The target was ribosome-binding factor A from Chloroflexus aurantiacus.

Target sequence: MAKHRLQQVADTMQRVLGDVIQKELKDPRVGFATVTGVEVSADLQHAKVRISVMGSPEEREAAMAALQRARGFLRKRVAEEMSYMRFVPELHLIQDTSLDYTMHMDEVFRAIQHERLVNPPKLDDEQ

Starting nanobody, numbered sequentially along the chain: EVQLVESGGGVVQPGGSLRLSCVASRISLKDQPVAWYRQTPGNQRDWLATINKYGDTAYADSVKGRFTVSRDNAKNTVYLQMNSLRPEDTALYYCRDRSSSYWGQGTLVTVSS

Structure prediction before any mutation:
């Protein structure tokens, strides 16, 4: 039962943070960032926020730095959007690199992978 | 799926100018960040510039001051104005937004002396 409330809080935070990043942060480098998950501690004091950034390594590093600088603003906006909560979890922003393949698509391979492949396979000995 | 189409490439002399276009057909770009890249044979794609939905921009050092990204939401188009072109700017040029799962065909820019 308590896990349902934690999951509902995490889901709401994910939606709110996603909207704030896309609609309210003006730094152009955060526009390709996506909140991919939120995990909230049982005491509601901490939230782990997973962020995937589309782009080159340079773009990803710049986006995360900008988001870390904006962490206070993000927390404030969460507090305002979720004012029914009496406290605001501390946000811990973590880069999600688990699915960060840049799609490598020659024209030949595009038609094969419409539904399942948002990530291109790497062209090298990695597999 | 969603496709962004690059156009406006061509052959130009050093010092010349070109304007590239990035047009979307199935989505509105007005709420999307758009980024430009270029690629030469045998190399990975290099990021050049990004414009967000508010019109704020960022540039790679290699093109800062020579290239300008802009948007025209009424035409669902993002532009890359390239000035003071150099032979090393010869490449296939691509654009991408948040929804892009695929690279397009690109538009070829050749700067020949």
């Amino acid at each position: 039962m308590a896990k349902h409330r934690l999951q509902q809080v995490a889901d709401t935070m994910q939606r709110v943070l996603g909207d704030v990043i896309q609609k309210e942060l003006k730094d152009p480098r955060v526009g390709f960032a996506t909140v991919t998950g939120v995990e909230v501690s049982a005491d509601l004091q901490h939230a782990k926020v997973r962020i995937s950034v589309m782009g080159s390594p340079e773009e990803r590093e710049a986006a995360m730095a900008a988001l870390q600088r904006a962490r206070g603003f993000l927390r404030k906006r969460v507090a305002e959007e979720m004012s029914y909560m009496r406290f605001v979890p501390e946000l811990h922003l973590i880069q999600d690199t688990s699915l960060d393949y840049t799609m490598h698509m020659d024209e030949v391979f595009r038609a094969i992978q419409h539904e399942r492949l948002v990530n291109p396979p790497k062209l090298d000995d990695e597999q | 799926e969603v496709q962004l189409v690059e156009s406006g490439g061509g052959v130009v002399q050093p010092g010349g100018s070109l304007r590239l276009s990035c047009v979307a057909s199935r989505i509105s770009l007005k709420d999307q960040p758009v980024a430009w890249y270029r690629q030469t044979p045998g190399n990975q794609r290099d990021w050049l510039a990004t414009i967000n939905k508010y019109g704020d921009t960022a540039y790679a050092d290699s093109v800062k001051g020579r290239f300008t990204v802009s948007r025209d939401n009424a035409k669902n188009t993002v532009y890359l104005q390239m000035n003071s072109l150099r032979p090393e700017d010869t490449a296939l040029y691509y654009c991408r937004d948040r929804s892009s799962s695929y690279w397009g065909q690109g538009t070829l820019v050749t700067v020949s002396s």

All structures and outcomes were computed rather than measured, with each effect inferred by comparing predicted interfaces.

In the first round, Y54D was predicted to bind less well than the starting design. In the binder's CDR2, Y54 had hydrogen-bonded to the backbone of target K23 and rested against target K26. Aspartate might have been expected to suit these lysines, but it made no stable contact, and as the pose shifted, binder K53 lost its hydrogen bond to the backbone of target Q22. The ring appeared more useful than a complementary charge.

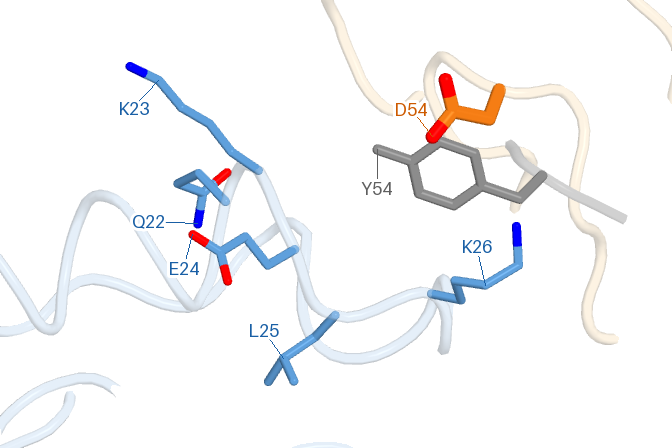
Y54D beside target residues Q22 to K26, with the old side chain in gray, the new one in orange and the target's residues in blue. The close-ups each come from a single predicted structure, whose polar contacts are dashed; the text follows the consensus of the predictions, so the two can differ.

When S101Q was introduced into the running best, still the starting design, predicted binding held steady. This CDR3 serine had only grazed target M103, and glutamine found no lasting partner. In the shifted pose, binder A58 reached target R29 while binder K53 lost its bond to target Q22. The mutation was not kept.

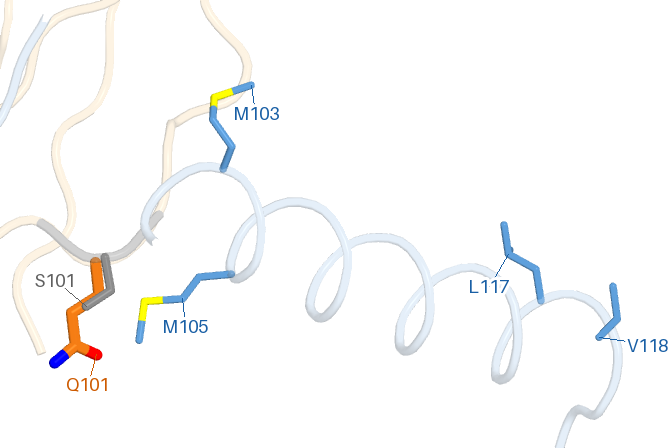
S101Q with target M103, M105, L117 and V118.

By the model's reckoning, the Y54W variant was a stronger binder than the running best, which it replaced. Tryptophan gave up the hydrogen bond to the target K23 backbone and lay against both K23 and K26. Lysines have long hydrocarbon stems, and the broader indole probably covered them well enough to outweigh that loss.

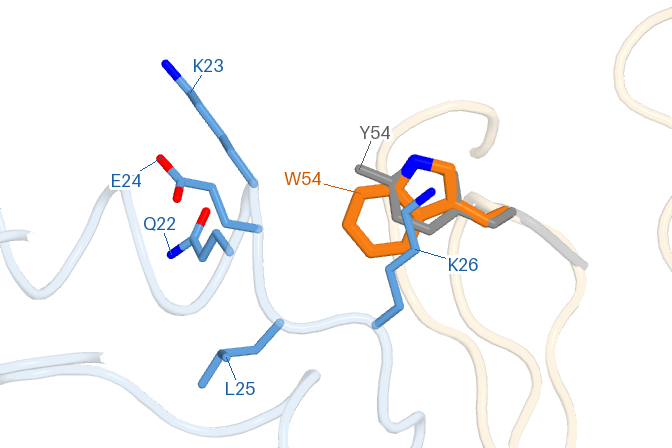
Y54W beside target residues Q22 to K26, with the old binder superimposed on the new pose.

Judged against the running best, now carrying W54, N52F greatly diminished predicted binding. In CDR2, N52 had hydrogen-bonded to the backbone of target K26 and sat against target P28. The variant could not be placed reliably, but phenylalanine cannot form that bond and was probably too bulky to sit so near the target loop.

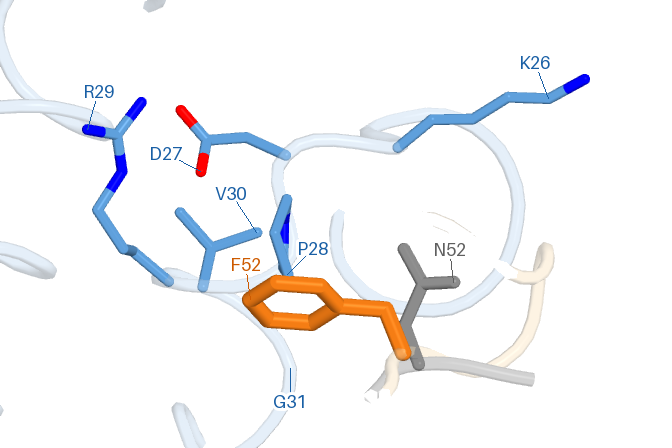
N52F superimposed on the earlier pose, with target residues K26 to G31.

The next round compared R98T with the running best, and the prediction was far worse. From CDR3, R98 had leaned on target Q22 and F32 and hydrogen-bonded to target T34 and the backbones of G31 and A33. With threonine, no dependable pose emerged, presumably because so short a side chain could not span this network.

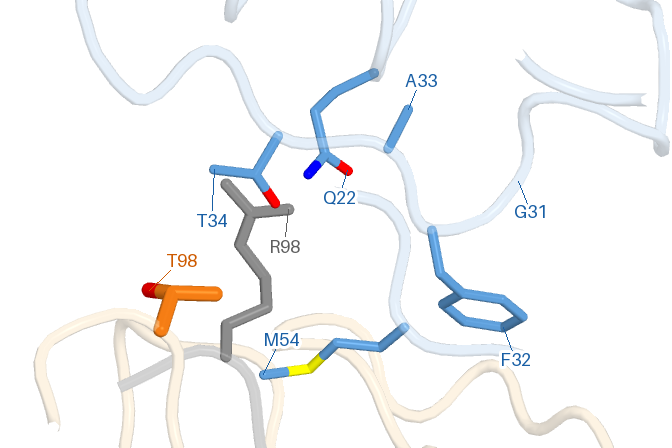
R98T with target Q22, G31, F32, A33, T34 and M54.

When D56N/D97S/R98K was introduced, predicted binding improved, and the variant became the running best. In a shifted pose, binder N56 kept the aspartate's contact with target P28 and added a hydrogen bond to the target K26 backbone, consistent with an amide's ability to act as a donor. Binder residue 97 only skimmed target F32 and M54 before and after. Binder K98 retained the contact with target F32 and the bond to the A33 backbone, though not arginine's other interactions. The new bond was a plausible contributor, but the round isolated none of the mutations.

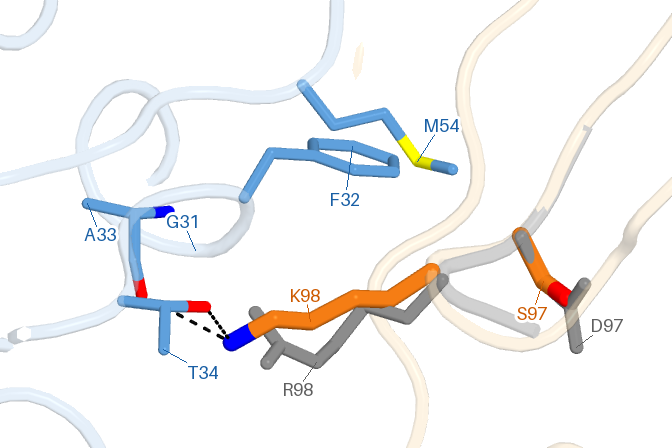
R98K and D97S with target G31 to T34 and M54, the old binder superimposed on the new pose.

The reversion W54Y was computed to give a weaker binder than this running best. Tryptophan by then touched target L25 as well as K23 and K26. Tyrosine recovered its bond to the K23 backbone but lay against K26 alone, again suggesting that broad coverage mattered more than that bond.

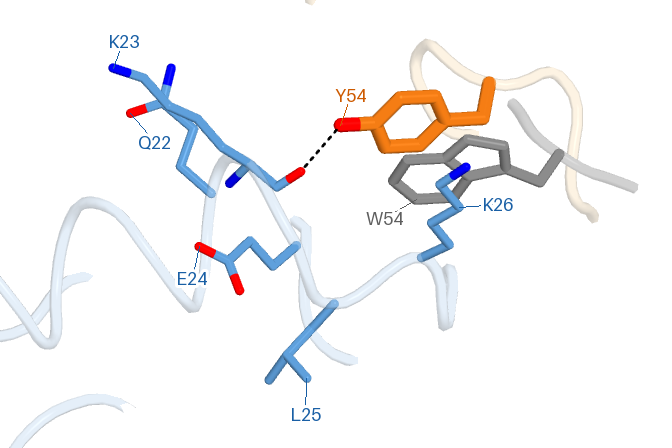
W54Y beside target residues Q22 to K26.

Relative to the running best, T50F conferred much poorer predicted binding. In CDR2, T50 had been in contact with target F32. Although aromatic rings can stack favorably, the variant had no trustworthy pose, and the added ring may have filled the space that F32 needed.

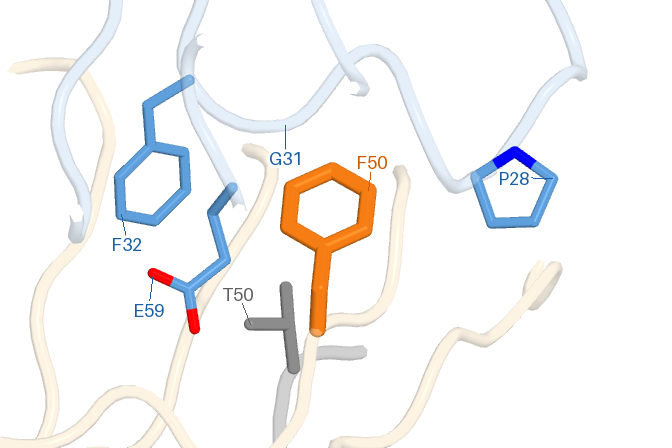
T50F with target P28, G31, F32 and E59.

For P33N/K53D/S100N, the predicted result was far worse than the running best. Binder P33 in CDR1 had nestled against target G31 and F32, binder K53 had bonded to the target Q22 backbone, and binder S100 had merely brushed target M54. The variant's placement was too uncertain to assign contacts. Losing proline's nonpolar ring or lysine's hydrogen-bond donor could each have done harm, but their effects could not be separated.

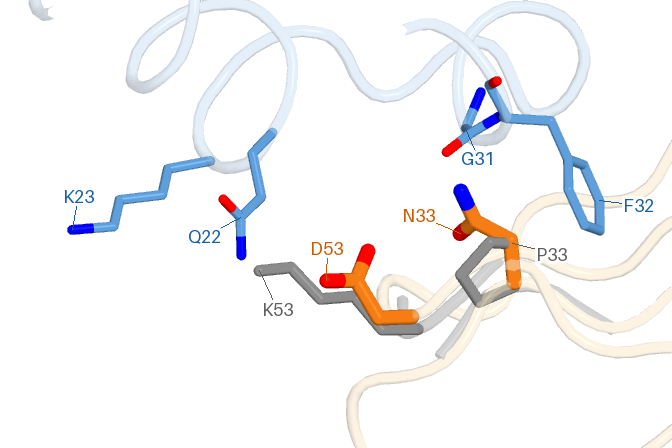
P33N and K53D superimposed on the earlier pose, with target Q22, K23, G31 and F32.

When W54D was introduced into the running best, modelled binding declined sharply. Aspartate kept none of tryptophan's contacts with target K23, L25 and K26. The pose also moved, parting binder K53 from target Q22 and binder N56 from target P28, so the ring probably helped to seat its CDR2 neighbors.

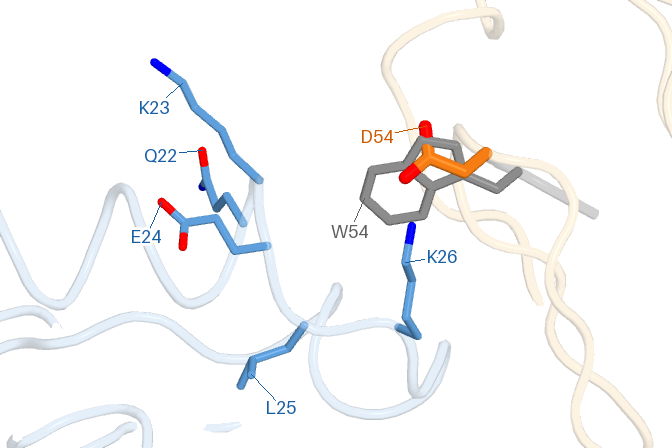
W54D beside target residues Q22 to K26.

The model rated the T50R variant a far weaker binder than the running best. Threonine's contact with target F32 gave way to a complex with no reliable arrangement, despite the prospect of a salt bridge to nearby target E59. Since phenylalanine had fared similarly, excess size was the likeliest shared cause.

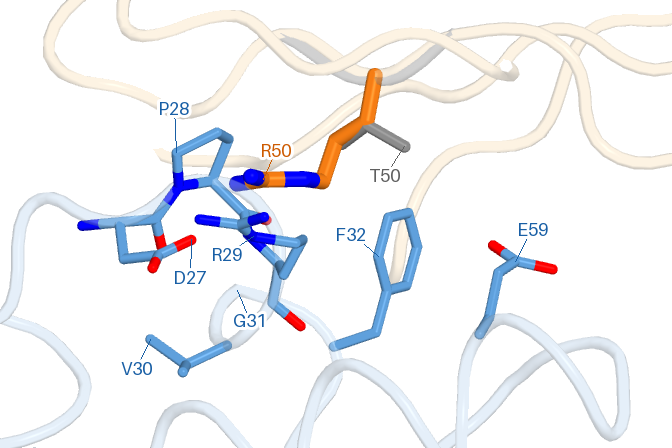
T50R superimposed on the earlier pose, with target D27 to F32 and E59.

Set against the running best, S97R greatly reduced predicted binding. This CDR3 serine had lightly touched target F32 and M54, and arginine, in a shifted pose, grazed only F32. Such marginal contacts did not explain so large a loss.

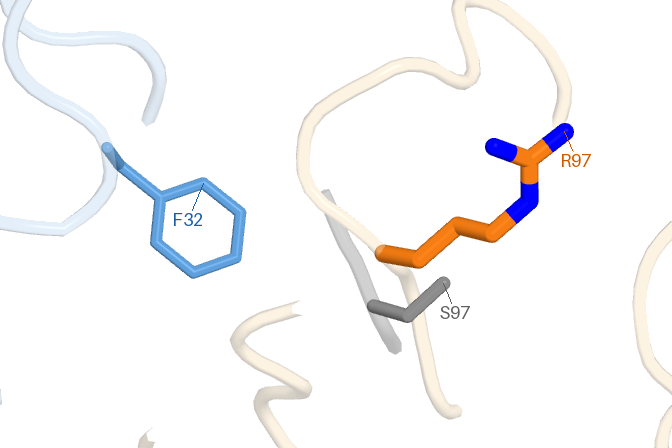
S97R with target F32.

In the following round, A58V was predicted to bind better than the running best and was carried forward. The CDR2 alanine had met target P28, whereas valine, with a shift in pose, met both P28 and R29. Its branched side chain probably extended the nonpolar contact along the target loop while adding little bulk.

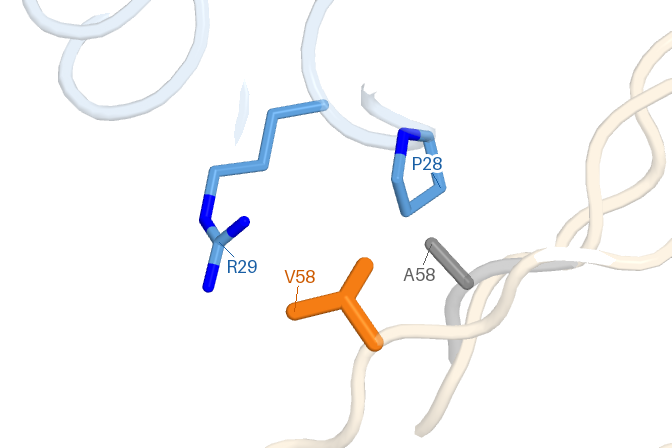
A58V with target P28 and R29.

With N56D/S100M/Y102D added to the running best, predicted binding stayed about level, and the mutations were not retained. Binder D56 still touched target P28 but lost asparagine's bond to the K26 backbone. In CDR3, M100 only brushed target M54, as serine had, and residue 102 remained without a steady partner. The N56 bond therefore seemed dispensable, unless the other mutations offset its loss.

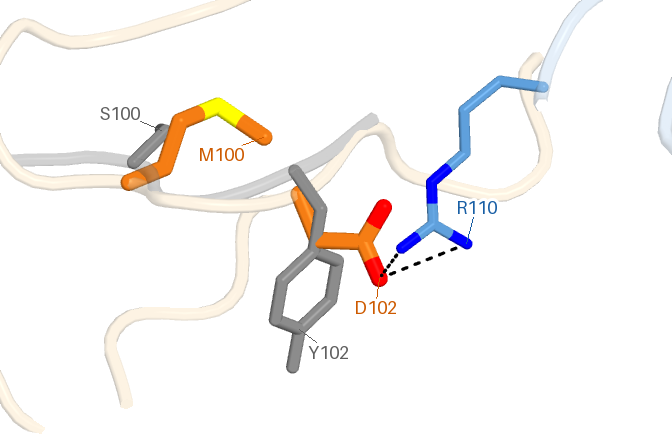
Y102D and S100M with target R110, the old binder superimposed on the new pose.

By the model's estimate, the Y102R variant was about as good a binder as the running best, which stayed unchanged. Neither side chain engaged the target consistently, which probably explained why this position tolerated a positive charge here and a negative one in the preceding round.

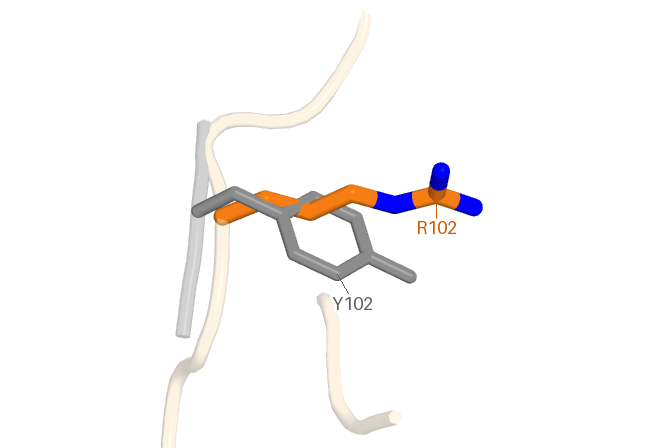
Y102R, with the old binder superimposed on the new pose and no target residue near enough to be drawn.

Judged against the running best, T57Q/V58L/K98Q conferred far weaker predicted binding. The nanobody adopted a different pose, in which its residue 57 traded a glancing contact with target P28 for one with F32. Binder L58 lay against target F32 and E59, away from valine's partners P28 and R29. Binder K98 had by then been touching target F32 and bonding to T34 and the backbones of G31 and A33, whereas Q98 rested on target T34, T36 and M54 and bonded to S52. The new contacts apparently did not replace the old, although no single mutation could be blamed.

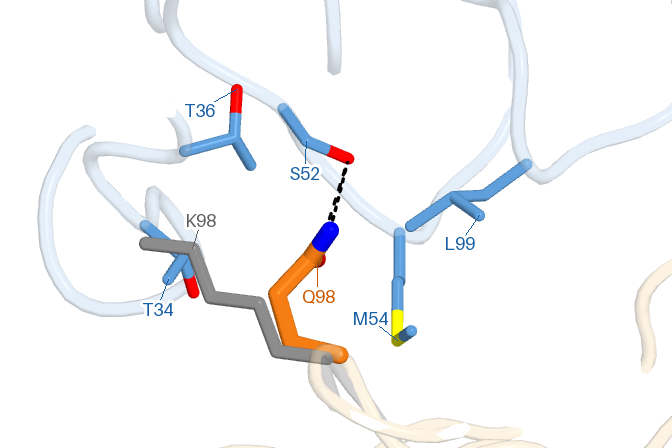
K98Q with target T34, T36, S52, M54 and L99, the old binder superimposed on the new pose.

The best design overall carried Y54W/D56N/A58V/D97S/R98K. It was predicted to bind far better than the starting nanobody, and its interface was modelled with confidence.

Final sequence: EVQLVESGGGVVQPGGSLRLSCVASRISLKDQPVAWYRQTPGNQRDWLATINKWGNTVYADSVKGRFTVSRDNAKNTVYLQMNSLRPEDTALYYCRSKSSSYWGQGTLVTVSS

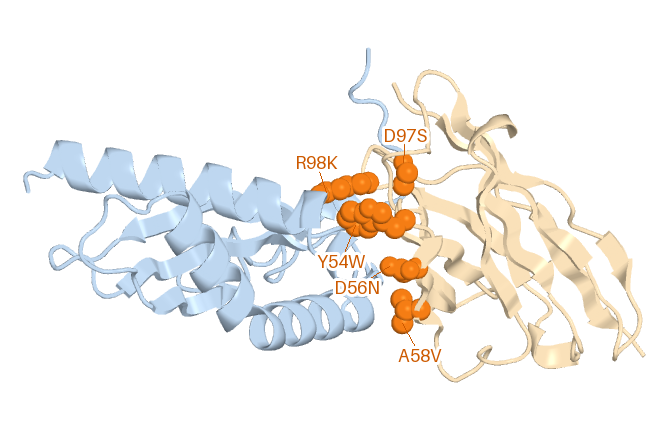
The whole final complex, with the target in pale blue, the binder in pale orange and the side chains that differ from the start as orange spheres.

Taken together, the predictions favored a binder that followed the target from Q22 to T34, covering its side chains and hydrogen-bonding to its backbone. At binder position 54 they preferred a large aromatic over target K23, L25 and K26, with tryptophan ahead of tyrosine and tyrosine ahead of aspartate. Along the same stretch they favored a compact polar residue at binder position 52 and valine over alanine at 58, against target P28 and R29. Binder K53 and N56 supplied further backbone bonds, although neither was tested alone. Binder position 98 was served by a long, positively charged donor, lysine or arginine, reaching target G31 to T34. Target F32 lay against the small binder residues P33, A35 and T50. The binder's Y37 and W47 at target E59, and its R96 at target M54, completed the interface but were never varied.

The predictions disfavored bulky residues at binder positions 50 and 52, aspartate at 54, arginine at 97 and threonine at 98, as well as the combinations P33N/K53D/S100N and T57Q/V58L/K98Q. Matching a nearby target charge was no substitute for fit, and the mutations tried at binder positions 100 to 102, at the margin of the interface, brought no predicted gain.